Biochemist: The target is a DUF4440 domain-containing protein from Bacteroidota: MKIETVIDAEIELLTAIKKSDVLALETILHDDLLFNMPDGQTITKEFDLQSYRSGKMKIDFLEATDQIVNIIESAAVVAVAVSLKGSYDNNPINGVFKYIRVWKKIGKNLKVIAGSCVQLA

The starting nanobody, numbered sequentially along its chain, is: QLQLVESGGGLVQAGGSLRLSCTASGSVFFMGWFRQGPGKEREFVAYINLDLNSKYYADSVKGRFTISRDNAKNTLYLQMNSLKSEDTAVYYCAAKNTPLASVPYVWGKGTRVTVSS

Modelled complex:
Amino acid sequence: MKIETVIDAEIELLTAIKKSDVLALETILHDDLLFNMPDGQTITKEFDLQSYRSGKMKIDFLEATDQIVNIIESAAVVAVAVSLKGSYDNNPINGVFKYIRVWKKIGKNLKVIAGSCVQLA
Amino acid sequence: QLQLVESGGGLVQAGGSLRLSCTASGSVFFMGWFRQGPGKEREFVAYINLDLNSKYYADSVKGRFTISRDNAKNTLYLQMNSLKSEDTAVYYCAAKNTPLASVPYVWGKGTRVTVSS
């Protein structure tokens, strides 16, 4: 697995998040995904998708910085800082969030199988 | 059909600087640079995503190389500072007009950079 394949997958994911592209997210997220939110709550794929399907999630600005990619055979671990501005159900989202995401190659495709997020600012 | 033309390669002494340019013939979603050194596989150098306003760098070039874009000229730049002999390579511009990971890059012909000791 080449590093640019992982970077391309990350770009596709973040673009889908910014645009609330549920069909793309459904393809990119593994069905058994577990993700830790900044408040310590663990969510599943379905709960993550509901924030986009409801039309309540709106991202006005998304910028990724400080990406690190470690490739481990068929898996990739990504650390990235994401600056976000937007709203959820009209409540403002404004912050810098540090993510860990784990990608796994399943067939020809990379899927997100795990992740966590902390808020830095 | 998207076409990419690189320029700005040349011979430079270690510690020196060069700026590479890549002009795109059409709309792009993201653009970047790869390089291939003698006897090595082609490796990622830097990307810029035009929709997310995001820049990505290989660890080997962080802090030394800066990727940027001039939208008016539809031109991508790579500013290479503090050059090392390990930076000697043919540098390729790469681009896509879609965020889809499955779509292959369009490639330029490359521009040669030689860093002498």

Structural biologist: All structures and mutation effects here are inferred from computed predictions of the complex, not from measurements.

Biochemist: What does K96Y do to the binder?

Structural biologist: It scores below the starting design. Binder Lys96 forms a salt bridge with Asp8 on a target helix, and with tyrosine there the binder cannot be placed with confidence. A neutral ring cannot replace that charge pairing, which probably explains the loss.

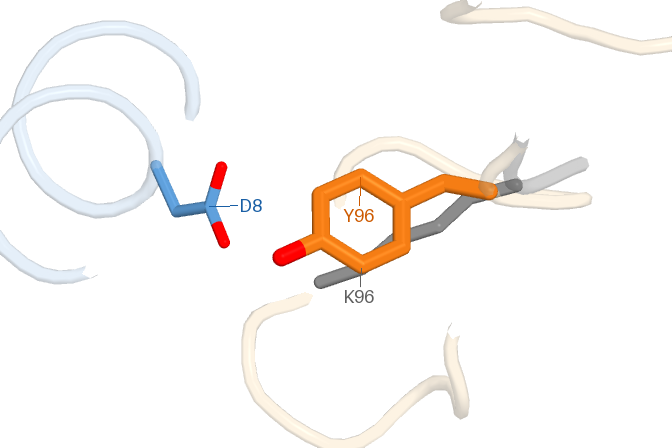
K96Y laid onto the earlier pose near target Asp8, with the old side chain gray, the new one orange and the target blue. In every panel, a dashed line is a polar contact in that particular model; the discussion ignores those that don't recur across predictions.

Biochemist: How does D51N compare?

Structural biologist: It is expected to hurt. Binder Asp51 makes a backbone hydrogen bond to target Lys18, while the asparagine variant has no reliable pose. Asparagine has the same backbone, so that bond alone doesn't explain the drop.

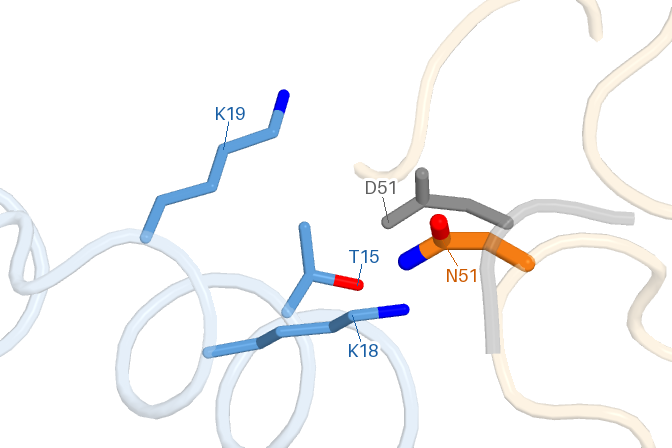
D51N beside target Thr15, Lys18 and Lys19.

Biochemist: And V103A?

Structural biologist: That scores far above the starting design and becomes the parent. Neither valine nor alanine at binder position 103 keeps a steady contact with the target. The smaller side chain might let its loop settle differently, but the contacts offer no explanation.

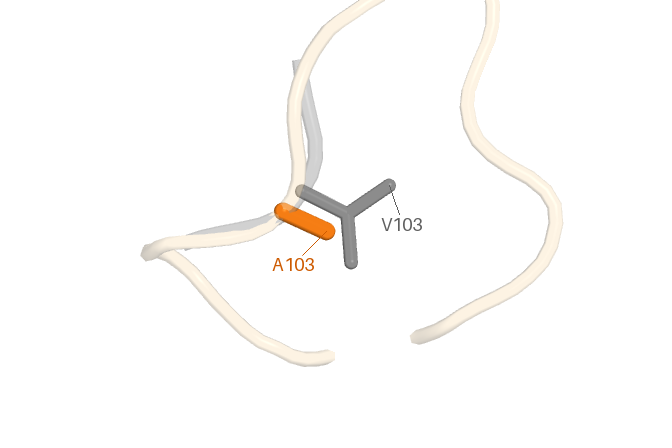
V103A, with no target residue near enough to draw.

Biochemist: What happens with A101H?

Structural biologist: It scores below the parent. Binder Ala101 rests against target Asp8 and Glu12, with a backbone hydrogen bond to Glu12. Histidine keeps that bond, adds others to Glu12 and the backbone of target Leu110, and reaches target Ala9 and Asn109. Elsewhere, binder Tyr47 gains packing on target Asp8, but binder Pro99 leaves target Thr15. Accommodating the ring may shift the loop, outweighing the new contacts.

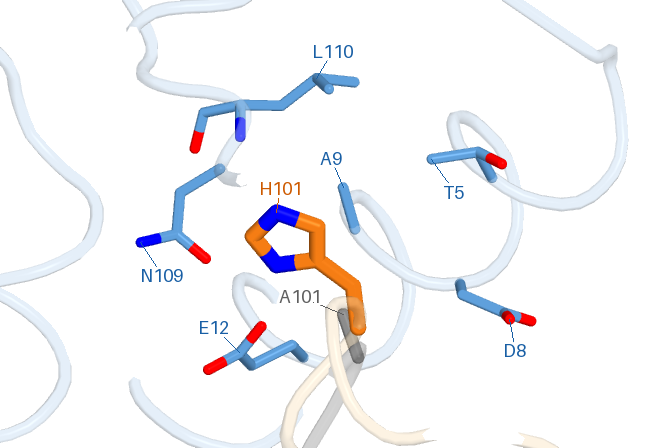
A101H among target Asp8, Ala9, Glu12, Asn109 and Leu110.

Biochemist: What about Y56I?

Structural biologist: It is expected to hurt badly. Binder Tyr56 lies across target Ile7, Ile11 and Gln67, and with isoleucine the prediction finds no dependable arrangement. Being hydrophobic is apparently not enough here: a short, branched side chain probably cannot span the patch that the ring covers.

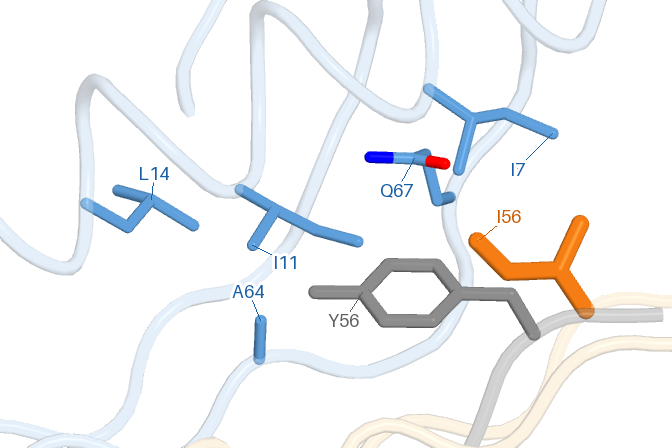
Y56I with target Ile7, Ile11, Leu14, Ala64 and Gln67.

Biochemist: How does the pair L52Q/A101Y fare?

Structural biologist: It scores below the parent. Binder Leu52 sits on target Ile11 and Leu14, whereas the polar glutamine lies against target Lys18 and Leu62. Binder Tyr101 keeps the backbone bond to target Glu12 and reaches farther, hydrogen bonding to the backbones of target Lys108 and Leu110. Lost hydrophobic packing at 52 or added bulk at 101 could be responsible, and this variant cannot separate them.

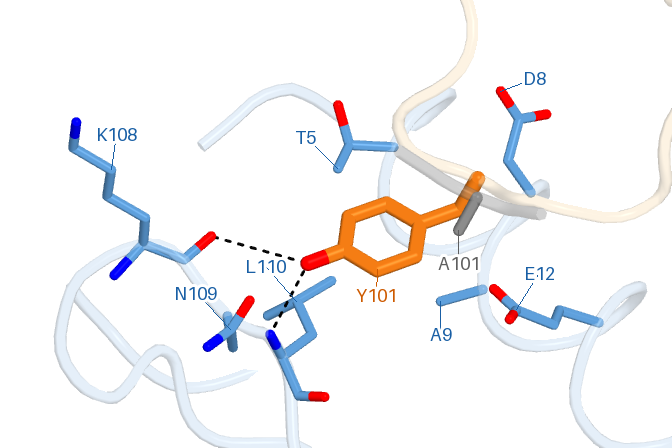
A101Y near target Asp8, Glu12, Lys108 and Leu110.

Biochemist: What is the effect of Y47W?

Structural biologist: This mutation is expected to hurt. Binder Tyr47 does two jobs, packing against target Ile7 and hydrogen bonding to target Asp8. Tryptophan only grazes those residues and target Glu4. Tyrosine's ring and hydroxyl seem well matched to a spot where nonpolar and acidic side chains are neighbours.

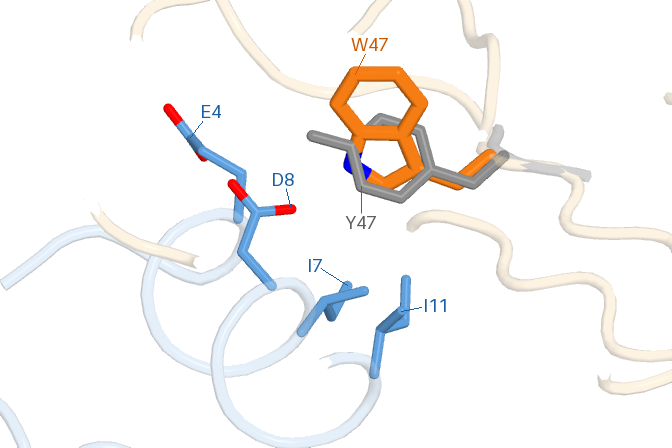
Y47W beside target Glu4, Ile7, Asp8 and Ile11.

Biochemist: And L52F?

Structural biologist: It scores below the parent. Phenylalanine keeps leucine's contact with target Leu14 and adds target Thr15, Lys18 and Leu62, but gives up Ile11. Touching more residues need not mean fitting better, and leucine may simply nest more neatly against this helix.

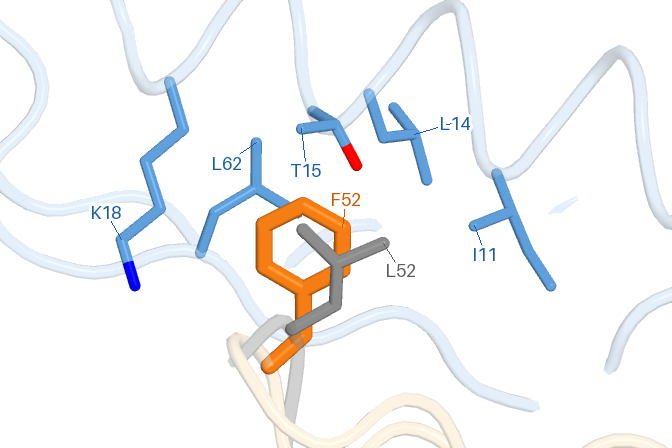
L52F among target Ile11, Leu14, Thr15, Lys18 and Leu62.

Biochemist: Where does K96V land?

Structural biologist: It scores far below the parent. The salt bridge to target Asp8 disappears, and the binder adopts a different pose in which its Val96 merely brushes target Asp39. Both neutral replacements lose the original placement or leave it uncertain, suggesting that the lysine's charge helps anchor the binder.

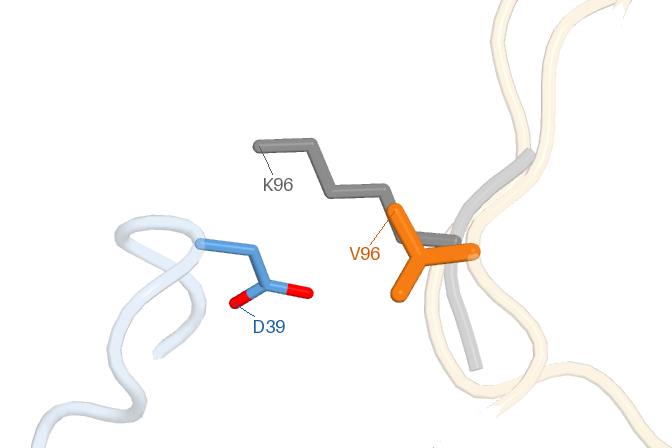
K96V near target Asp39, with the old binder laid onto the new pose.

Biochemist: What do N49A/Y105R do together?

Structural biologist: They are expected to help greatly, and this variant becomes the parent. Binder Asn49 hardly meets target Ile11, while alanine packs against it, putting a nonpolar group on a nonpolar surface. Binder Arg105 replaces tyrosine's hydrogen bond to target Asp8 with a salt bridge and also lies against target Glu4. Binder Ser54 gains packing on target Ala64 too. Both mutations make chemical sense, but this comparison alone cannot divide the credit.

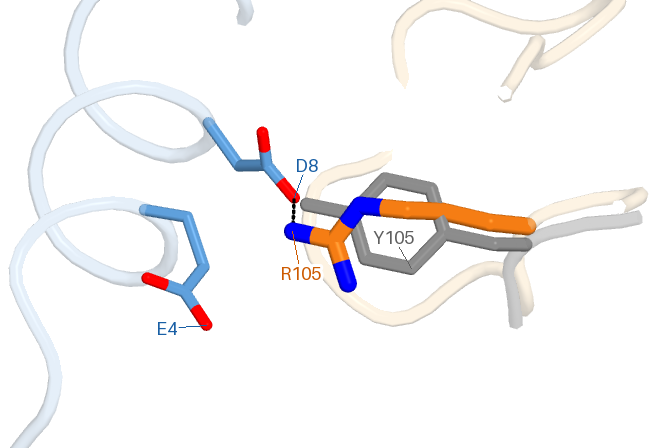
Y105R with target Glu4 and Asp8.

Biochemist: How about S54V?

Structural biologist: It scores below the new parent. Binder Ser54 touches target Ala64 and hydrogen bonds to its backbone, on a strand. Valine keeps the touch but has no hydroxyl for the bond. The effect seems to spread: despite some new packing elsewhere, binder Tyr47 loses its bond to target Asp8, binder Asn53 leaves target Phe61, and binder Tyr56 leaves target Ile11.

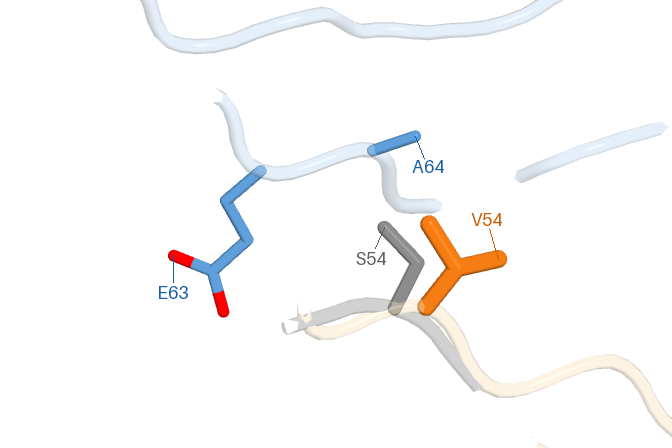
S54V beside target Glu63 and Ala64.

Biochemist: What comes of D51Q/K55L?

Structural biologist: It scores about level with the parent, which stays. Binder Gln51 preserves the backbone hydrogen bond to target Lys18, and binder position 55 only skims target Ala64 as either lysine or leucine. A negative charge at 51 therefore looks dispensable, at least in this pairing, so charge alone is a doubtful explanation for D51N.

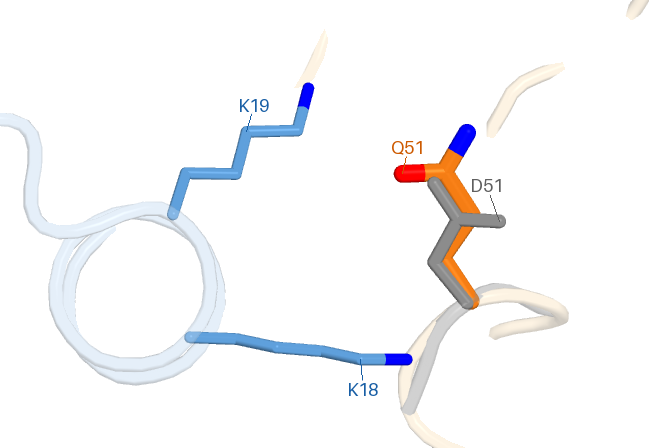
D51Q near target Lys18 and Lys19.

Biochemist: And N53G/R105Y?

Structural biologist: That combination is expected to hurt. Binder Asn53 lies against target Phe61 and Glu63, whereas glycine retains only a faint contact with Glu63. Binder Tyr105 trades the salt bridge to target Asp8 for a hydrogen bond and loses target Glu4. A new salt bridge between binder Asp51 and target Lys19 doesn't make up the difference. From this variant alone, either mutation could be responsible.

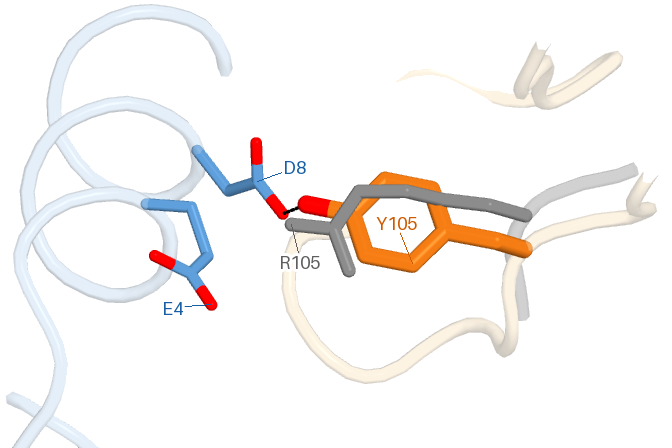
R105Y beside target Glu4 and Asp8.

Biochemist: What does N53V do?

Structural biologist: It scores below the parent. Valine still meets target Phe61 but loses target Glu63. A polar amide probably suits this partly charged stretch of strand better than a branched hydrocarbon does.

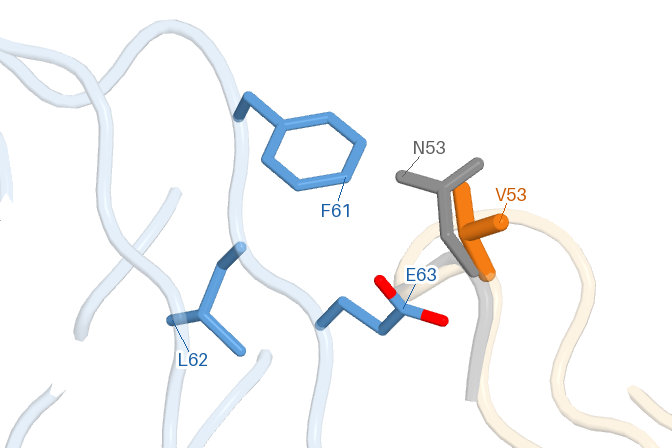
N53V with target Phe61, Leu62 and Glu63.

Biochemist: How does F29Q/L52W compare?

Structural biologist: It comes out about even and isn't carried forward. Binder Phe29 touches target Thr15 and binder Leu52 touches target Ile11 and Leu14, yet neither replacement holds a consistent contact. Instead, binder Leu50 takes up target Leu14 and Thr15, and binder Asp51 swaps its backbone bond to target Lys18 for a salt bridge. These neighbours may compensate for what is lost.

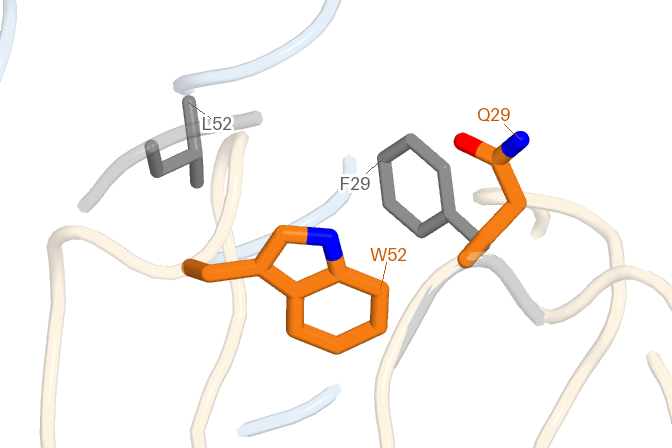
F29Q/L52W, with the old binder laid onto the new pose and no target residue close enough to draw.

Biochemist: What about R105Y on its own?

Structural biologist: It scores much the same as the parent, so Arg105 stays. Tyrosine's hydrogen bond to target Asp8 apparently serves about as well as arginine's salt bridge and contact with target Glu4. That clarifies two earlier pairs: N49A probably supplies most of the gain in N49A/Y105R, and N53G most of the loss in N53G/R105Y.

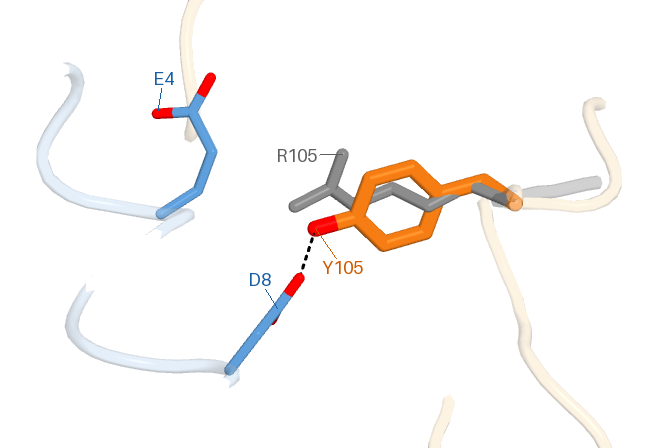
R105Y as a single mutation, with target Glu4 and Asp8.

Biochemist: And P99N?

Structural biologist: It is expected to make little difference, and the parent is kept. Proline and asparagine both rest on target Thr15, so this contact doesn't seem to need proline's rigid ring.

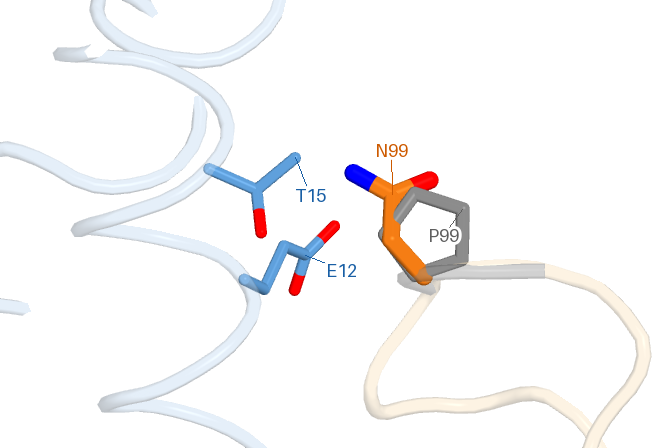
P99N near target Glu12 and Thr15.

Biochemist: What happens with A49V?

Structural biologist: It scores above the parent and takes its place. Alanine and valine at binder position 49 both pack against target Ile11. The partner is unchanged, but valine's extra methyl groups plausibly fill the space more completely, without the polarity of the original asparagine.

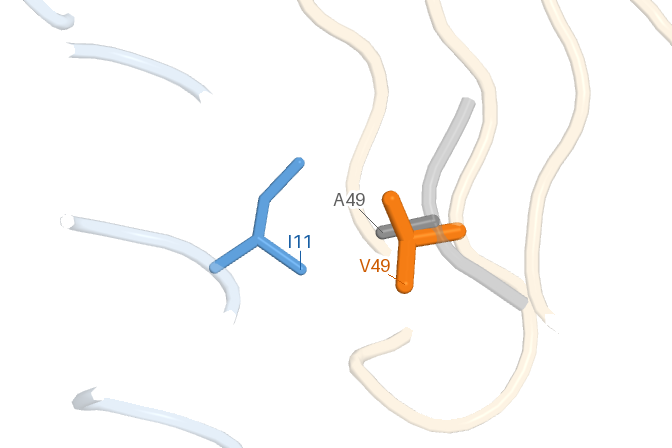
A49V beside target Ile11.

Biochemist: Which design is best overall?

Structural biologist: That one, which carries N49V/V103A/Y105R relative to the start. It scores far above the starting design, and its interface is predicted with confidence. Its sequence is: QLQLVESGGGLVQAGGSLRLSCTASGSVFFMGWFRQGPGKEREFVAYIVLDLNSKYYADSVKGRFTISRDNAKNTLYLQMNSLKSEDTAVYYCAAKNTPLASAPRVWGKGTRVTVSS

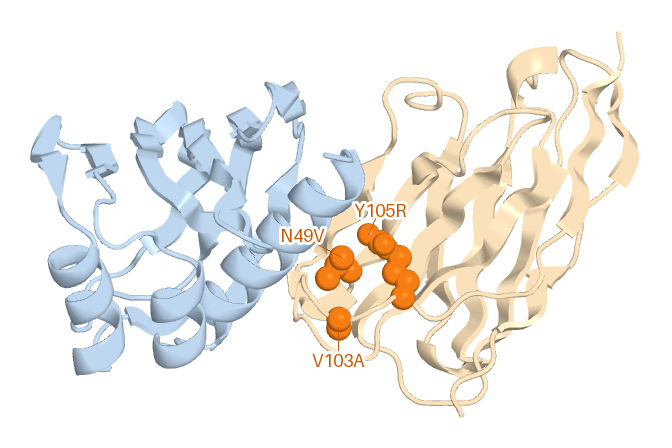
The whole final complex, with the target pale blue, the binder pale orange and the side chains of N49V/V103A/Y105R as orange spheres.

Biochemist: So what does this target want from a binder?

Structural biologist: The predictions favor covering the hydrophobic helix face formed by target Ile3, Ile7, Ile11 and Leu14. The binder does this with aromatic rings at Phe30, Phe44, Tyr47 and Tyr56, leucine at 52, and a compact nonpolar residue at 49, where valine does best of those tried. Beside that face, target Asp8 calls for polar partners on the binder: the charge of Lys96, the hydroxyl of Tyr47, and either arginine or tyrosine at 105.

Along the target strand from Phe61 to Ala64, small polar side chains are favored, with binder Asn53 and Ser54 hydrogen bonding to the target backbone. Alanine is preferred at binder positions 101 and 103, although 103 makes no steady contact.

Above all, the predictions argue against removing the binder's charge at 96 or its ring at 56. They also disfavor tryptophan at 47, asparagine at 51, phenylalanine at 52, glycine or valine at 53, valine at 54, and bulky rings at 101, even where those rings reach more of the target.